# Fitting a Nanobody to a BLUF Domain-Containing Protein

The surface at stake is a shallow, mixed one. The binder covers the very start of the target's chain, a strand from its middle with the loop that follows, and one face of a helix. The target is a BLUF domain-containing protein from Caulobacteraceae; BLUF domains are known as flavin-binding sensors of blue light. The binder is a nanobody, a single antibody domain that reaches its target mainly through three loops, CDR1, CDR2 and CDR3. Structures and binding outcomes alike are computed here, not measured.

Target sequence: MRTEVGGLEQLIYISVAKGRAESAMQMSDILDQARPNNARDGVTGALTAVNGRFLQIIEGPAARLDDLLARLAEDERHRDLEILERRQVLGRTFADWDMVSPRLMPAEVNKLAVLLDEDRRDLDAYAPVFLDALARQSAVLDDSRSPSSSLPEGGASRSDGAGGASK

Starting binder sequence: QVQLVETGGGSVQAGDSLTLSCAASERLSSNYLVGWYRQVPGKEREPVAALDLGDGDTNYADSVEGRFTISRDNAKNTMYLRMSSLKPEDTAVYYCAAQDVAGNVLRRLYWGQGTQVTVSS

Backbone model:
Amino acid sequence: MRTEVGGLEQLIYISVAKGRAESAMQMSDILDQARPNNARDGVTGALTAVNGRFLQIIEGPAARLDDLLARLAEDERHRDLEILERRQVLGRTFADWDMVSPRLMPAEVNKLAVLLDEDRRDLDAYAPVFLDALARQSAVLDDSRSPSSSLPEGGASRSDGAGGASK
Amino acid sequence: QVQLVETGGGSVQAGDSLTLSCAASERLSSNYLVGWYRQVPGKEREPVAALDLGDGDTNYADSVEGRFTISRDNAKNTMYLRMSSLKPEDTAVYYCAAQDVAGNVLRRLYWGQGTQVTVSS
């Protein structure tokens, strides 16, 4: 894991999505729209939607996370934003992926739904589900030995999944 | 429960060197990140240096790079911060920190009680 200094924090939030947040195309549009701000501000993380709610882990300098939360609070694509946990950290979980929306298998969606039903608030209960999905996507991209290989656009994207909220 | 105890703080003159030690109550495995923070009264605690015990990766705040070195004693549960070319602005309470990592999942961050470093001009 790459260490980092600079007041690095990590948080997880949930919100109620307005509209069809679970569409892969809508998630891609959200990430693309916010990407320049996240890249500039050194913000990384992972965003998904589960049962009509956004669930996101974000990490970066504390002041940049404060700025991002202020923008999320005003975003009309969701409501009822709730921070489950925010903490200081010595490294990044998602350094290799900037800000991504992993494609979850049905079993992974169910794992997140169970954690939410159990009222789990600790970030380290959720992060393994995101990481497992990202690792699976990377393995598919790295398997170029097959003649029918797919192109390497999956797994990682730039910038601001939290900015999936419009400003 | 990991307990961390800092020692080696004190008062020195600008330009002097000082080495801080951080003793852990139990052996920190290669799954830990360790670091030093500092705090001036009335300001937020700021990171100074970090070390990955697994691969030896280090990182430093710009204000201390080239002057400070984080290290560990593999035979003991001890982490160090060697500070050279000290300046008055390095005056702060210095805290040792450790964070367990499991498969890139960052877990509990443990803190020491702090040790005062005062640098006179």

Numbering runs sequentially along each chain as shown, not by an antibody scheme. On the target, the chain start offers Met1 to Gly7, the strand and loop offer Arg87 to Thr93, and the helix offers Asp124 to Leu131. In the starting model, the binder's CDR2 residues Asp57 and Asn59 hydrogen-bond to target Thr3, its framework Pro47 rests on Val5, Gly6 and Gly7, and its CDR3 spans the strand and helix. Each trial below is compared with the parent, the best design so far.

## 1. Leu109Ile

Leu109 sits late in CDR3, facing the target's strand. What happens when Leu109Ile swaps it for a side chain of equal size but different branching?

Prediction: the variant ranks worse than the parent, which stays in place. Leu109 lies against target Gln88 and Leu90; Ile109 keeps only Leu90, and the binder's Trp111 also loses its contact with Gln88. The altered branching probably fits this spot less well.

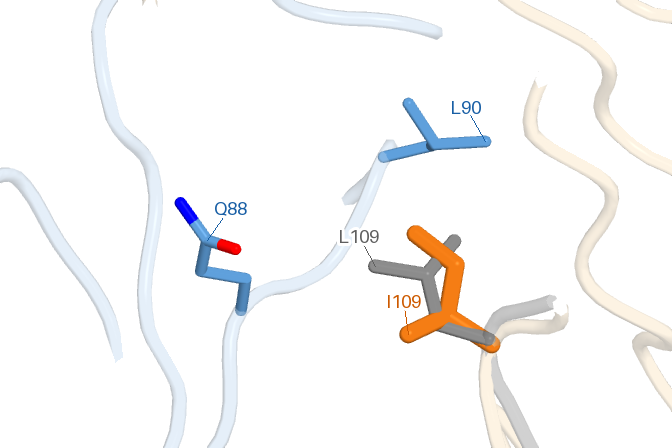
Close-up of Leu109Ile, with the old side chain in gray, the new one in orange, and target residues Gln88 and Leu90 in blue. Dashes in these pictures mark polar contacts in a single prediction; only those that persist from model to model count as bonds in the text.

## 2. Gln99Ala

Gln99 opens the part of CDR3 that meets the strand. Can Gln99Ala, which trims it to a small nonpolar stub, hold the interface?

Prediction: affinity is far lower, and the parent is kept. Gln99 touches target Val89 and its side chain hydrogen-bonds to the backbone of Leu90. Ala99 has no reliably modelled position. Alanine's side chain cannot form that hydrogen bond, which is a likely part of the loss.

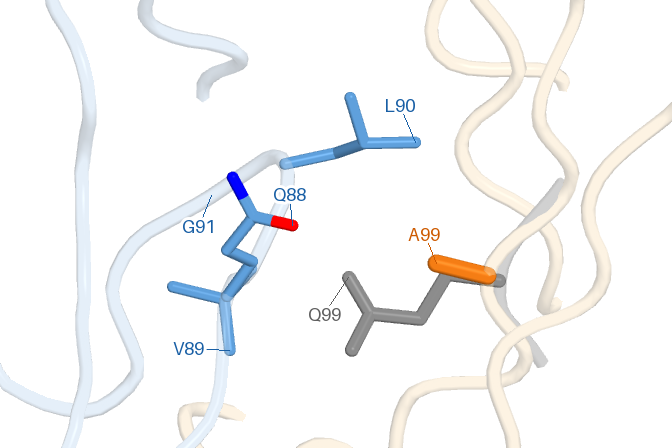
Close-up of Gln99Ala, the variant laid onto the earlier design's pose, with target residues Gln88, Val89, Leu90 and Gly91.

## 3. Leu106Ile

Leu106 lies in the middle of CDR3, near the loop after the strand. Does Leu106Ile, another same-size nonpolar exchange, change anything here?

Prediction: this replacement is expected to be a stronger binder, and it becomes the new parent. Leu106 meets target Met1, Val89, Gly91 and Arg92, with a backbone hydrogen bond to Arg87. Ile106 gives up Met1, adds Thr93, and makes backbone hydrogen bonds to both Arg87 and Thr93. That additional bond may help, although Trp111 loses its contact with Gln88.

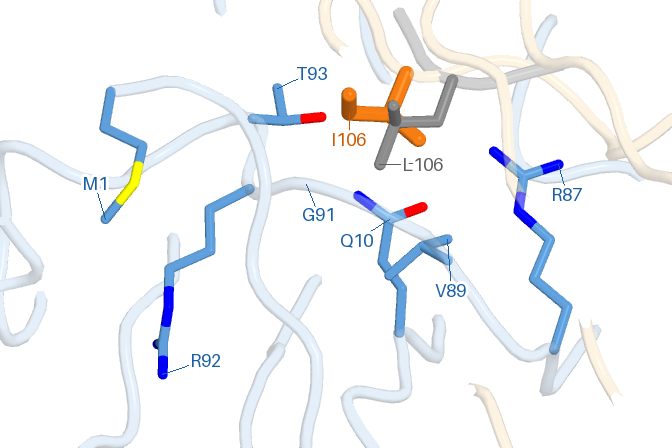
Close-up of Leu106Ile, with target residues Met1, Gln10, Arg87, Val89, Gly91, Arg92 and Thr93.

## 4. Arg107Tyr

Arg107, next along CDR3, faces the target's helix. Is its positive charge worth more than the aromatic ring that Arg107Tyr brings?

Prediction: binding is essentially unchanged, so the parent stands. Arg107 lies against target Asp124, and Tyr107 does the same. Both side chains are large, so either can probably cover this residue.

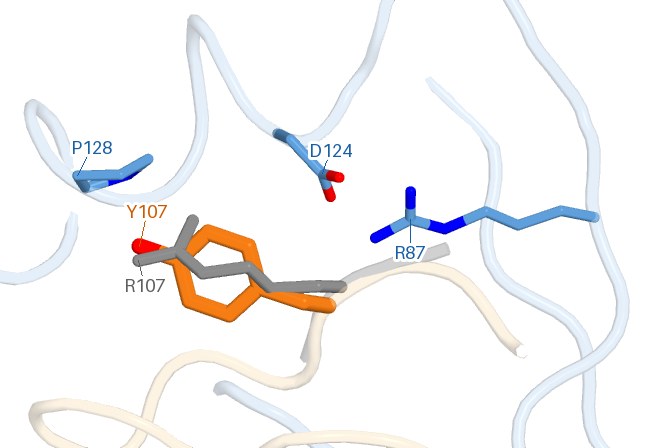
Close-up of Arg107Tyr, with target residues Arg87, Asp124 and Pro128.

## 5. Ile106Leu/Leu109Pro

Two CDR3 positions change together. Ile106Leu restores the starting residue, while Leu109Pro puts a rigid, compact residue beside the strand. How does the pair fare?

Prediction: affinity rises, and both replacements are carried forward. Ile106 loses its listed contacts around the strand, including its backbone hydrogen bonds to target Arg87 and Thr93; Leu106 instead meets Leu123, Asp124 and Ala127 on the helix side. Leu109 touches Gln88 and Leu90, whereas Pro109 touches Val89 and Leu90. Elsewhere, the binder's Arg45 gains a hydrogen bond to Gln88 and Gln99 gains one to the backbone of Gly91, while Val105 loses Pro128 and Leu131.

The pair cannot be split against its parent. Yet the new design differs from the starting one only by Pro109 and ranks above it, so proline is favored over leucine there when residue 106 is leucine. Its rigidity may steady the loop.

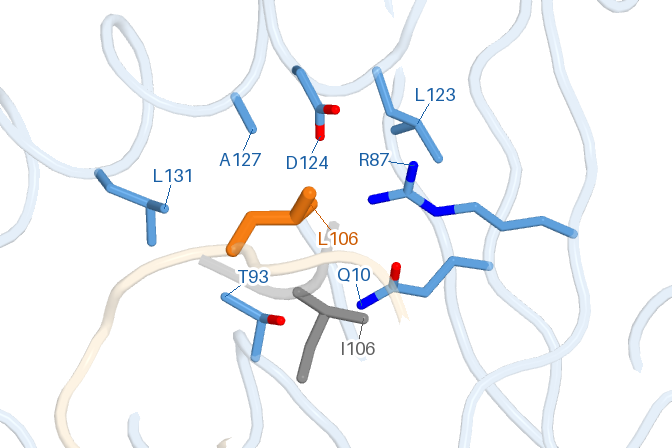
Close-up of Ile106Leu, with target residues Gln10, Arg87, Thr93, Leu123, Asp124, Ala127 and Leu131.

## 6. Arg108Asn

Arg108 sits between the two positions just discussed, close to target Arg87. Would Arg108Asn, shorter and uncharged, suit a positively charged neighbor better?

Prediction: the variant ranks far worse, and the parent remains. Arg108 makes only marginal contact with Arg87, while Asn108 hydrogen-bonds to it. Elsewhere, Arg45 loses its hydrogen bond to Gln88 and Asn59 loses those to Thr3, but Asp52 and Asp57 gain hydrogen bonds at Met1 and Thr3. These mixed changes do not explain so large a drop.

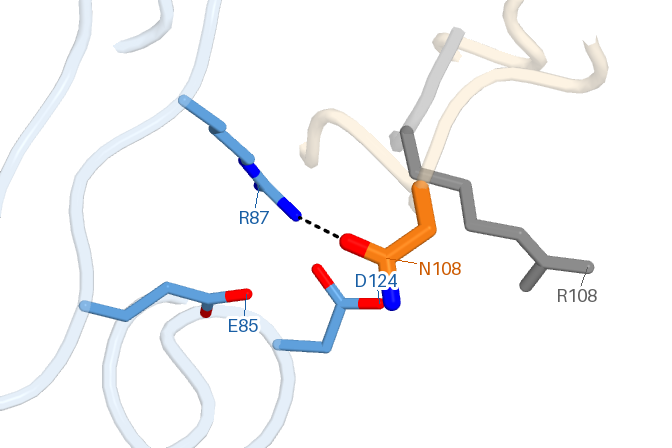
Close-up of Arg108Asn, with target residues Glu85, Arg87 and Asp124.

## 7. Gly35Tyr

Gly35 lies at the end of CDR1, near the middle of the strand. Is there space for the big aromatic side chain of Gly35Tyr?

Prediction: binding is greatly reduced, and the parent is retained. Gly35 just grazes target Leu90, and Tyr35 cannot be placed with confidence. Glycine has no side chain, so the likeliest problem is bulk.

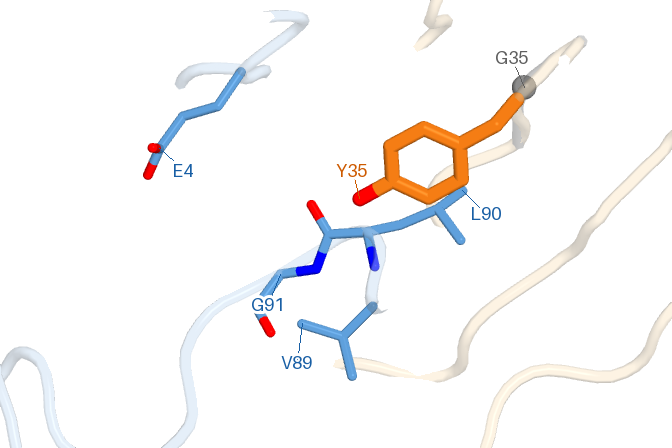
Close-up of Gly35Tyr, the variant laid onto the earlier design's pose, with target residues Glu4, Val89, Leu90 and Gly91.

## 8. Ala97Ile

Ala97 stands at the base of CDR3, also near Leu90. Does the larger nonpolar side chain of Ala97Ile make use of that neighbor?

Prediction: it ranks about level with the parent, which is kept. Ala97 has slight contact with target Leu90, and Ile97 lies firmly against it. Val105 also gains Pro128 and Leu131, but Gln99 loses its hydrogen bond to the backbone of Gly91 and Leu106 loses Ala127. The gains and losses may simply offset each other.

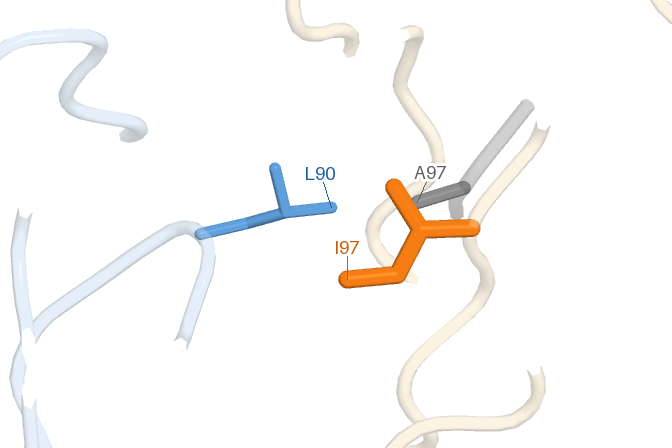
Close-up of Ala97Ile, with target residue Leu90.

## 9. Val34Trp

Val34 is a CDR1 residue at the edge of the contact with Leu90. What does the much larger ring system of Val34Trp do there?

Prediction: this is expected to be a weaker binder, and the parent stays. Both Val34 and Trp34 have only a glancing contact with target Leu90, so the added size buys nothing visible. Asn59 loses its hydrogen bond to the backbone of Thr3, perhaps because the bulky ring disturbs the loops nearby.

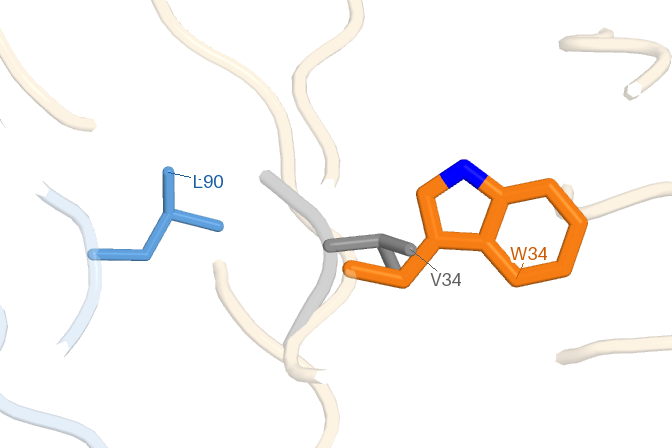
Close-up of Val34Trp, with target residue Leu90.

## 10. Arg107Asp/Pro109Asn

Two CDR3 residues change at once: Arg107Asp reverses a charge, and Pro109Asn trades a nonpolar residue for a polar one. Can the loop take both?

Prediction: affinity falls sharply, and neither replacement is carried forward. In the parent, Arg107 has slight contact with target Arg87, and Pro109 rests on Val89 and Leu90. Neither Asp107 nor Asn109 has a dependable modelled position. Polar asparagine may suit the nonpolar pair Val89 and Leu90 poorly, but the trial cannot divide the blame.

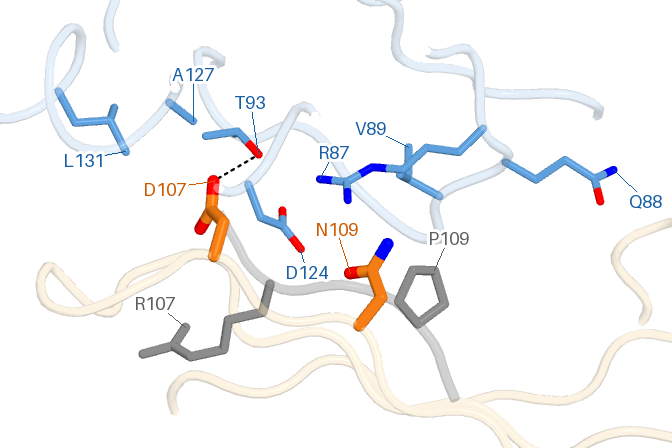
Close-up of Pro109Asn and Arg107Asp, with target residues Arg87, Gln88, Val89, Thr93, Asp124, Ala127 and Leu131.

## 11. Gly103Arg

Gly103 is at the outer turn of CDR3 and has no lasting contact with the target. Can Gly103Arg reach something useful?

Prediction: binding is practically unchanged, so the parent remains. Arg103 forms a salt bridge with target Asp96, Asp52 gains a hydrogen bond to the backbone of Met1, and Val101 comes to rest on Gly91. The new salt bridge may add little because exposed charges must give up water to pair.

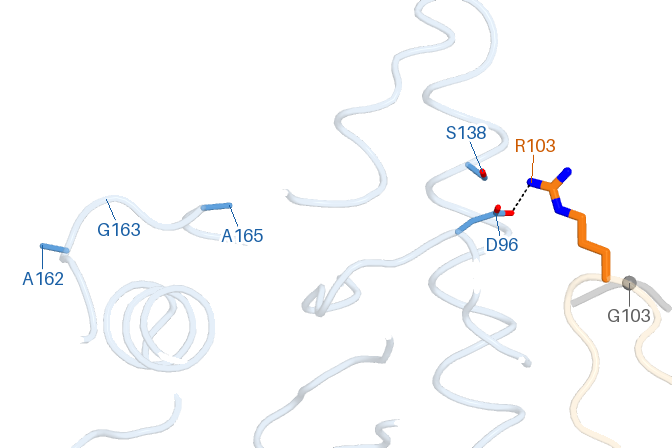
Close-up of Gly103Arg, with target residues Asp96, Ser138, Ala162, Gly163 and Ala165.

## 12. Leu33Val/Val105Ala

Leu33 in CDR1 faces the strand, and Val105 in CDR3 is near the helix. Leu33Val and Val105Ala shorten both nonpolar side chains. Is the smaller pair enough?

Prediction: the double variant ranks far worse, leaving the parent in place. Val33 still touches target Leu90, as Leu33 does. Val105 lightly touches Thr93 and Leu131, while Ala105 reaches only Thr93; Ala50 also loses Thr3. Less nonpolar surface probably contributes, though the two replacements cannot be separated.

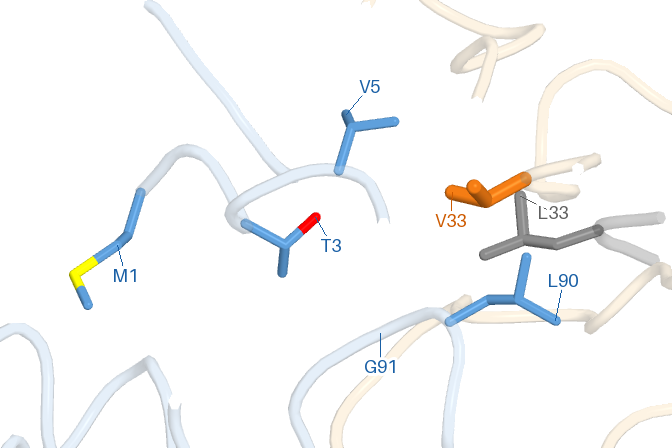
Close-up of Leu33Val, with target residues Met1, Thr3, Val5, Leu90 and Gly91.

## 13. Val101Tyr

Val101 is in the CDR3 stretch facing the target's chain start and the loop after its strand. What can the ring and hydroxyl of Val101Tyr add?

Prediction: binding is improved, and Tyr101 joins the parent. Val101 only brushes target Gly91. Tyr101 lies against Arg2, and its side chain hydrogen-bonds to the backbone of Arg92. Val105 gains Ala127 and Pro128, while Gln99 trades Leu90 and its hydrogen bond to Gly91 for Val89. An aromatic ring suits a positively charged arginine, which plausibly helps.

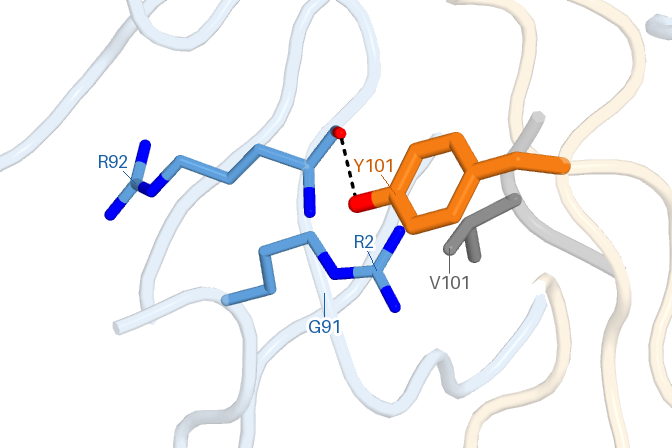
Close-up of Val101Tyr, the old binder laid onto the new pose, with target residues Arg2, Gly91 and Arg92.

## 14. Gly35Lys

Back at Gly35 in CDR1, does the long, charged, flexible side chain of Gly35Lys find a place?

Prediction: affinity is far lower, and the parent is unchanged. Gly35 again makes minimal contact with target Leu90, and Lys35 has no trustworthy position. Lysine shares little with tyrosine except size, so lack of room remains the simplest inference.

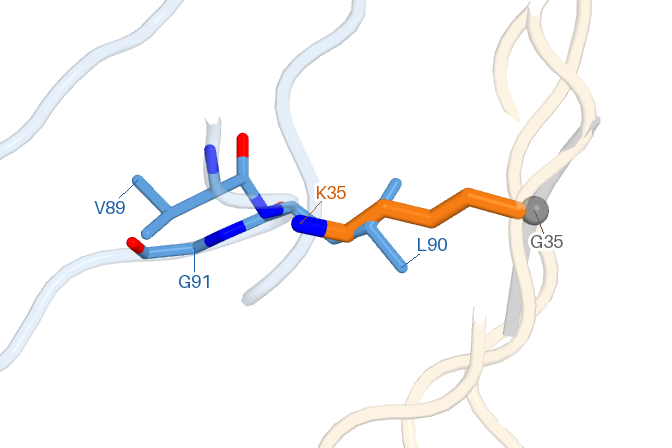
Close-up of Gly35Lys, the variant laid onto the earlier design's pose, with target residues Val89, Leu90 and Gly91.

## 15. Asn31Leu/Val105Thr

Asn31 in CDR1 lies near target Arg2, and Val105 in CDR3 faces the helix. Asn31Leu makes the first nonpolar; Val105Thr gives the second a hydroxyl at similar size. Does the exchange of character pay?

Prediction: the pair is expected to be a much weaker binder, and the parent holds. Asn31 has a faint contact with Arg2, and Leu31 has none that lasts. Val105 touches Ala127, Pro128 and Leu131, but Thr105 keeps only Pro128. Ser30 loses its backbone hydrogen bond to Arg2, and Leu33 loses Arg2 and Thr3. Threonine's polarity may suit the nonpolar helix face less well, but the replacements came together.

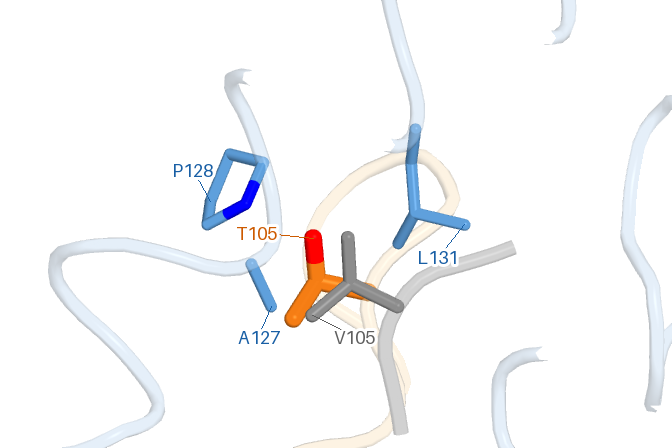
Close-up of Val105Thr, the old binder laid onto the new pose, with target residues Ala127, Pro128 and Leu131.

## 16. Gly35Arg/Leu106Arg

Gly35Arg and Leu106Arg place two long, positively charged side chains in CDR1 and CDR3. Can this interface accept them?

Prediction: the variant ranks far worse, and the parent is kept. Gly35 barely meets target Leu90; Leu106 makes backbone hydrogen bonds to Arg87 and Thr93 and rests on Gly91. Neither new arginine is confidently placed. Bulk at position 35 may be enough to explain this, so the effect of Leu106Arg stays unknown.

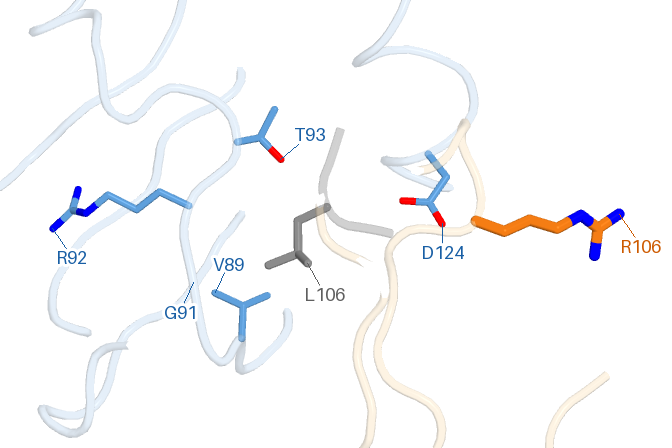
Close-up of Leu106Arg, the variant laid onto the earlier design's pose, with target residues Val89, Gly91, Arg92, Thr93 and Asp124.

## The overall best

The best design is the one carrying Val101Tyr and Leu109Pro, with leucine back at 106. It ranks far better than the starting design in predicted binding.

Final binder sequence: QVQLVETGGGSVQAGDSLTLSCAASERLSSNYLVGWYRQVPGKEREPVAALDLGDGDTNYADSVEGRFTISRDNAKNTMYLRMSSLKPEDTAVYYCAAQDYAGNVLRRPYWGQGTQVTVSS

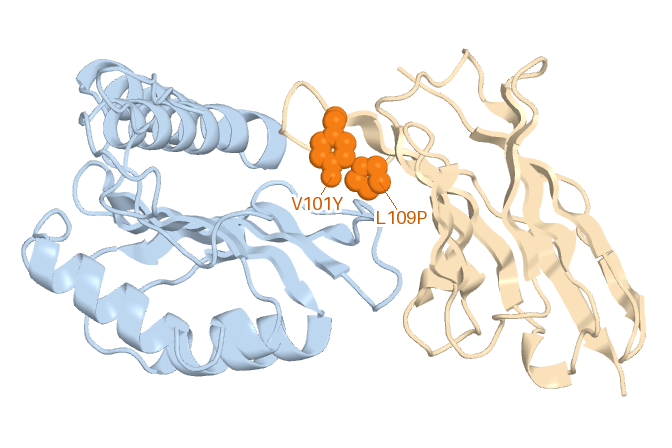
The whole final complex, with the target in pale blue, the binder in pale orange, and the side chains that differ from the start as orange spheres.

## What this target wants from a binder

The predictions favor a CDR3 that joins the strand to the helix. Position 99 calls for a side chain that can hydrogen-bond to the strand's backbone, as glutamine does and alanine cannot. Position 101 favors tyrosine over valine, beside target Arg2 and Arg92. At 109, proline is favored over leucine, and leucine over isoleucine in the starting design; asparagine is doubtful, having been tried only alongside Arg107Asp.

Position 105 appears to want a nonpolar side chain of valine's size against Ala127, Pro128 and Leu131, though alanine and threonine were each tested with a partner. Position 106 accepts leucine or isoleucine, with no clear preference across backgrounds. Arginine is favored over asparagine at 108, for reasons the contacts leave open.

Gly35 is best left alone: tyrosine and lysine each cost heavily, and arginine appears only in a poorly ranked pair. Tryptophan at 34 is also disfavored. Positions 97, 103 and 107 look more forgiving, although aspartate at 107 remains in doubt.

Around the target's chain start, the final model uses polar and acidic CDR2 residues: Asn59 hydrogen-bonds to Thr3, and Asp52 forms a salt bridge with Arg2. These were never replaced, so their value is inferred from contacts alone. The binder's Glu44 sits near target Glu9, a pairing of like charges that remains untested.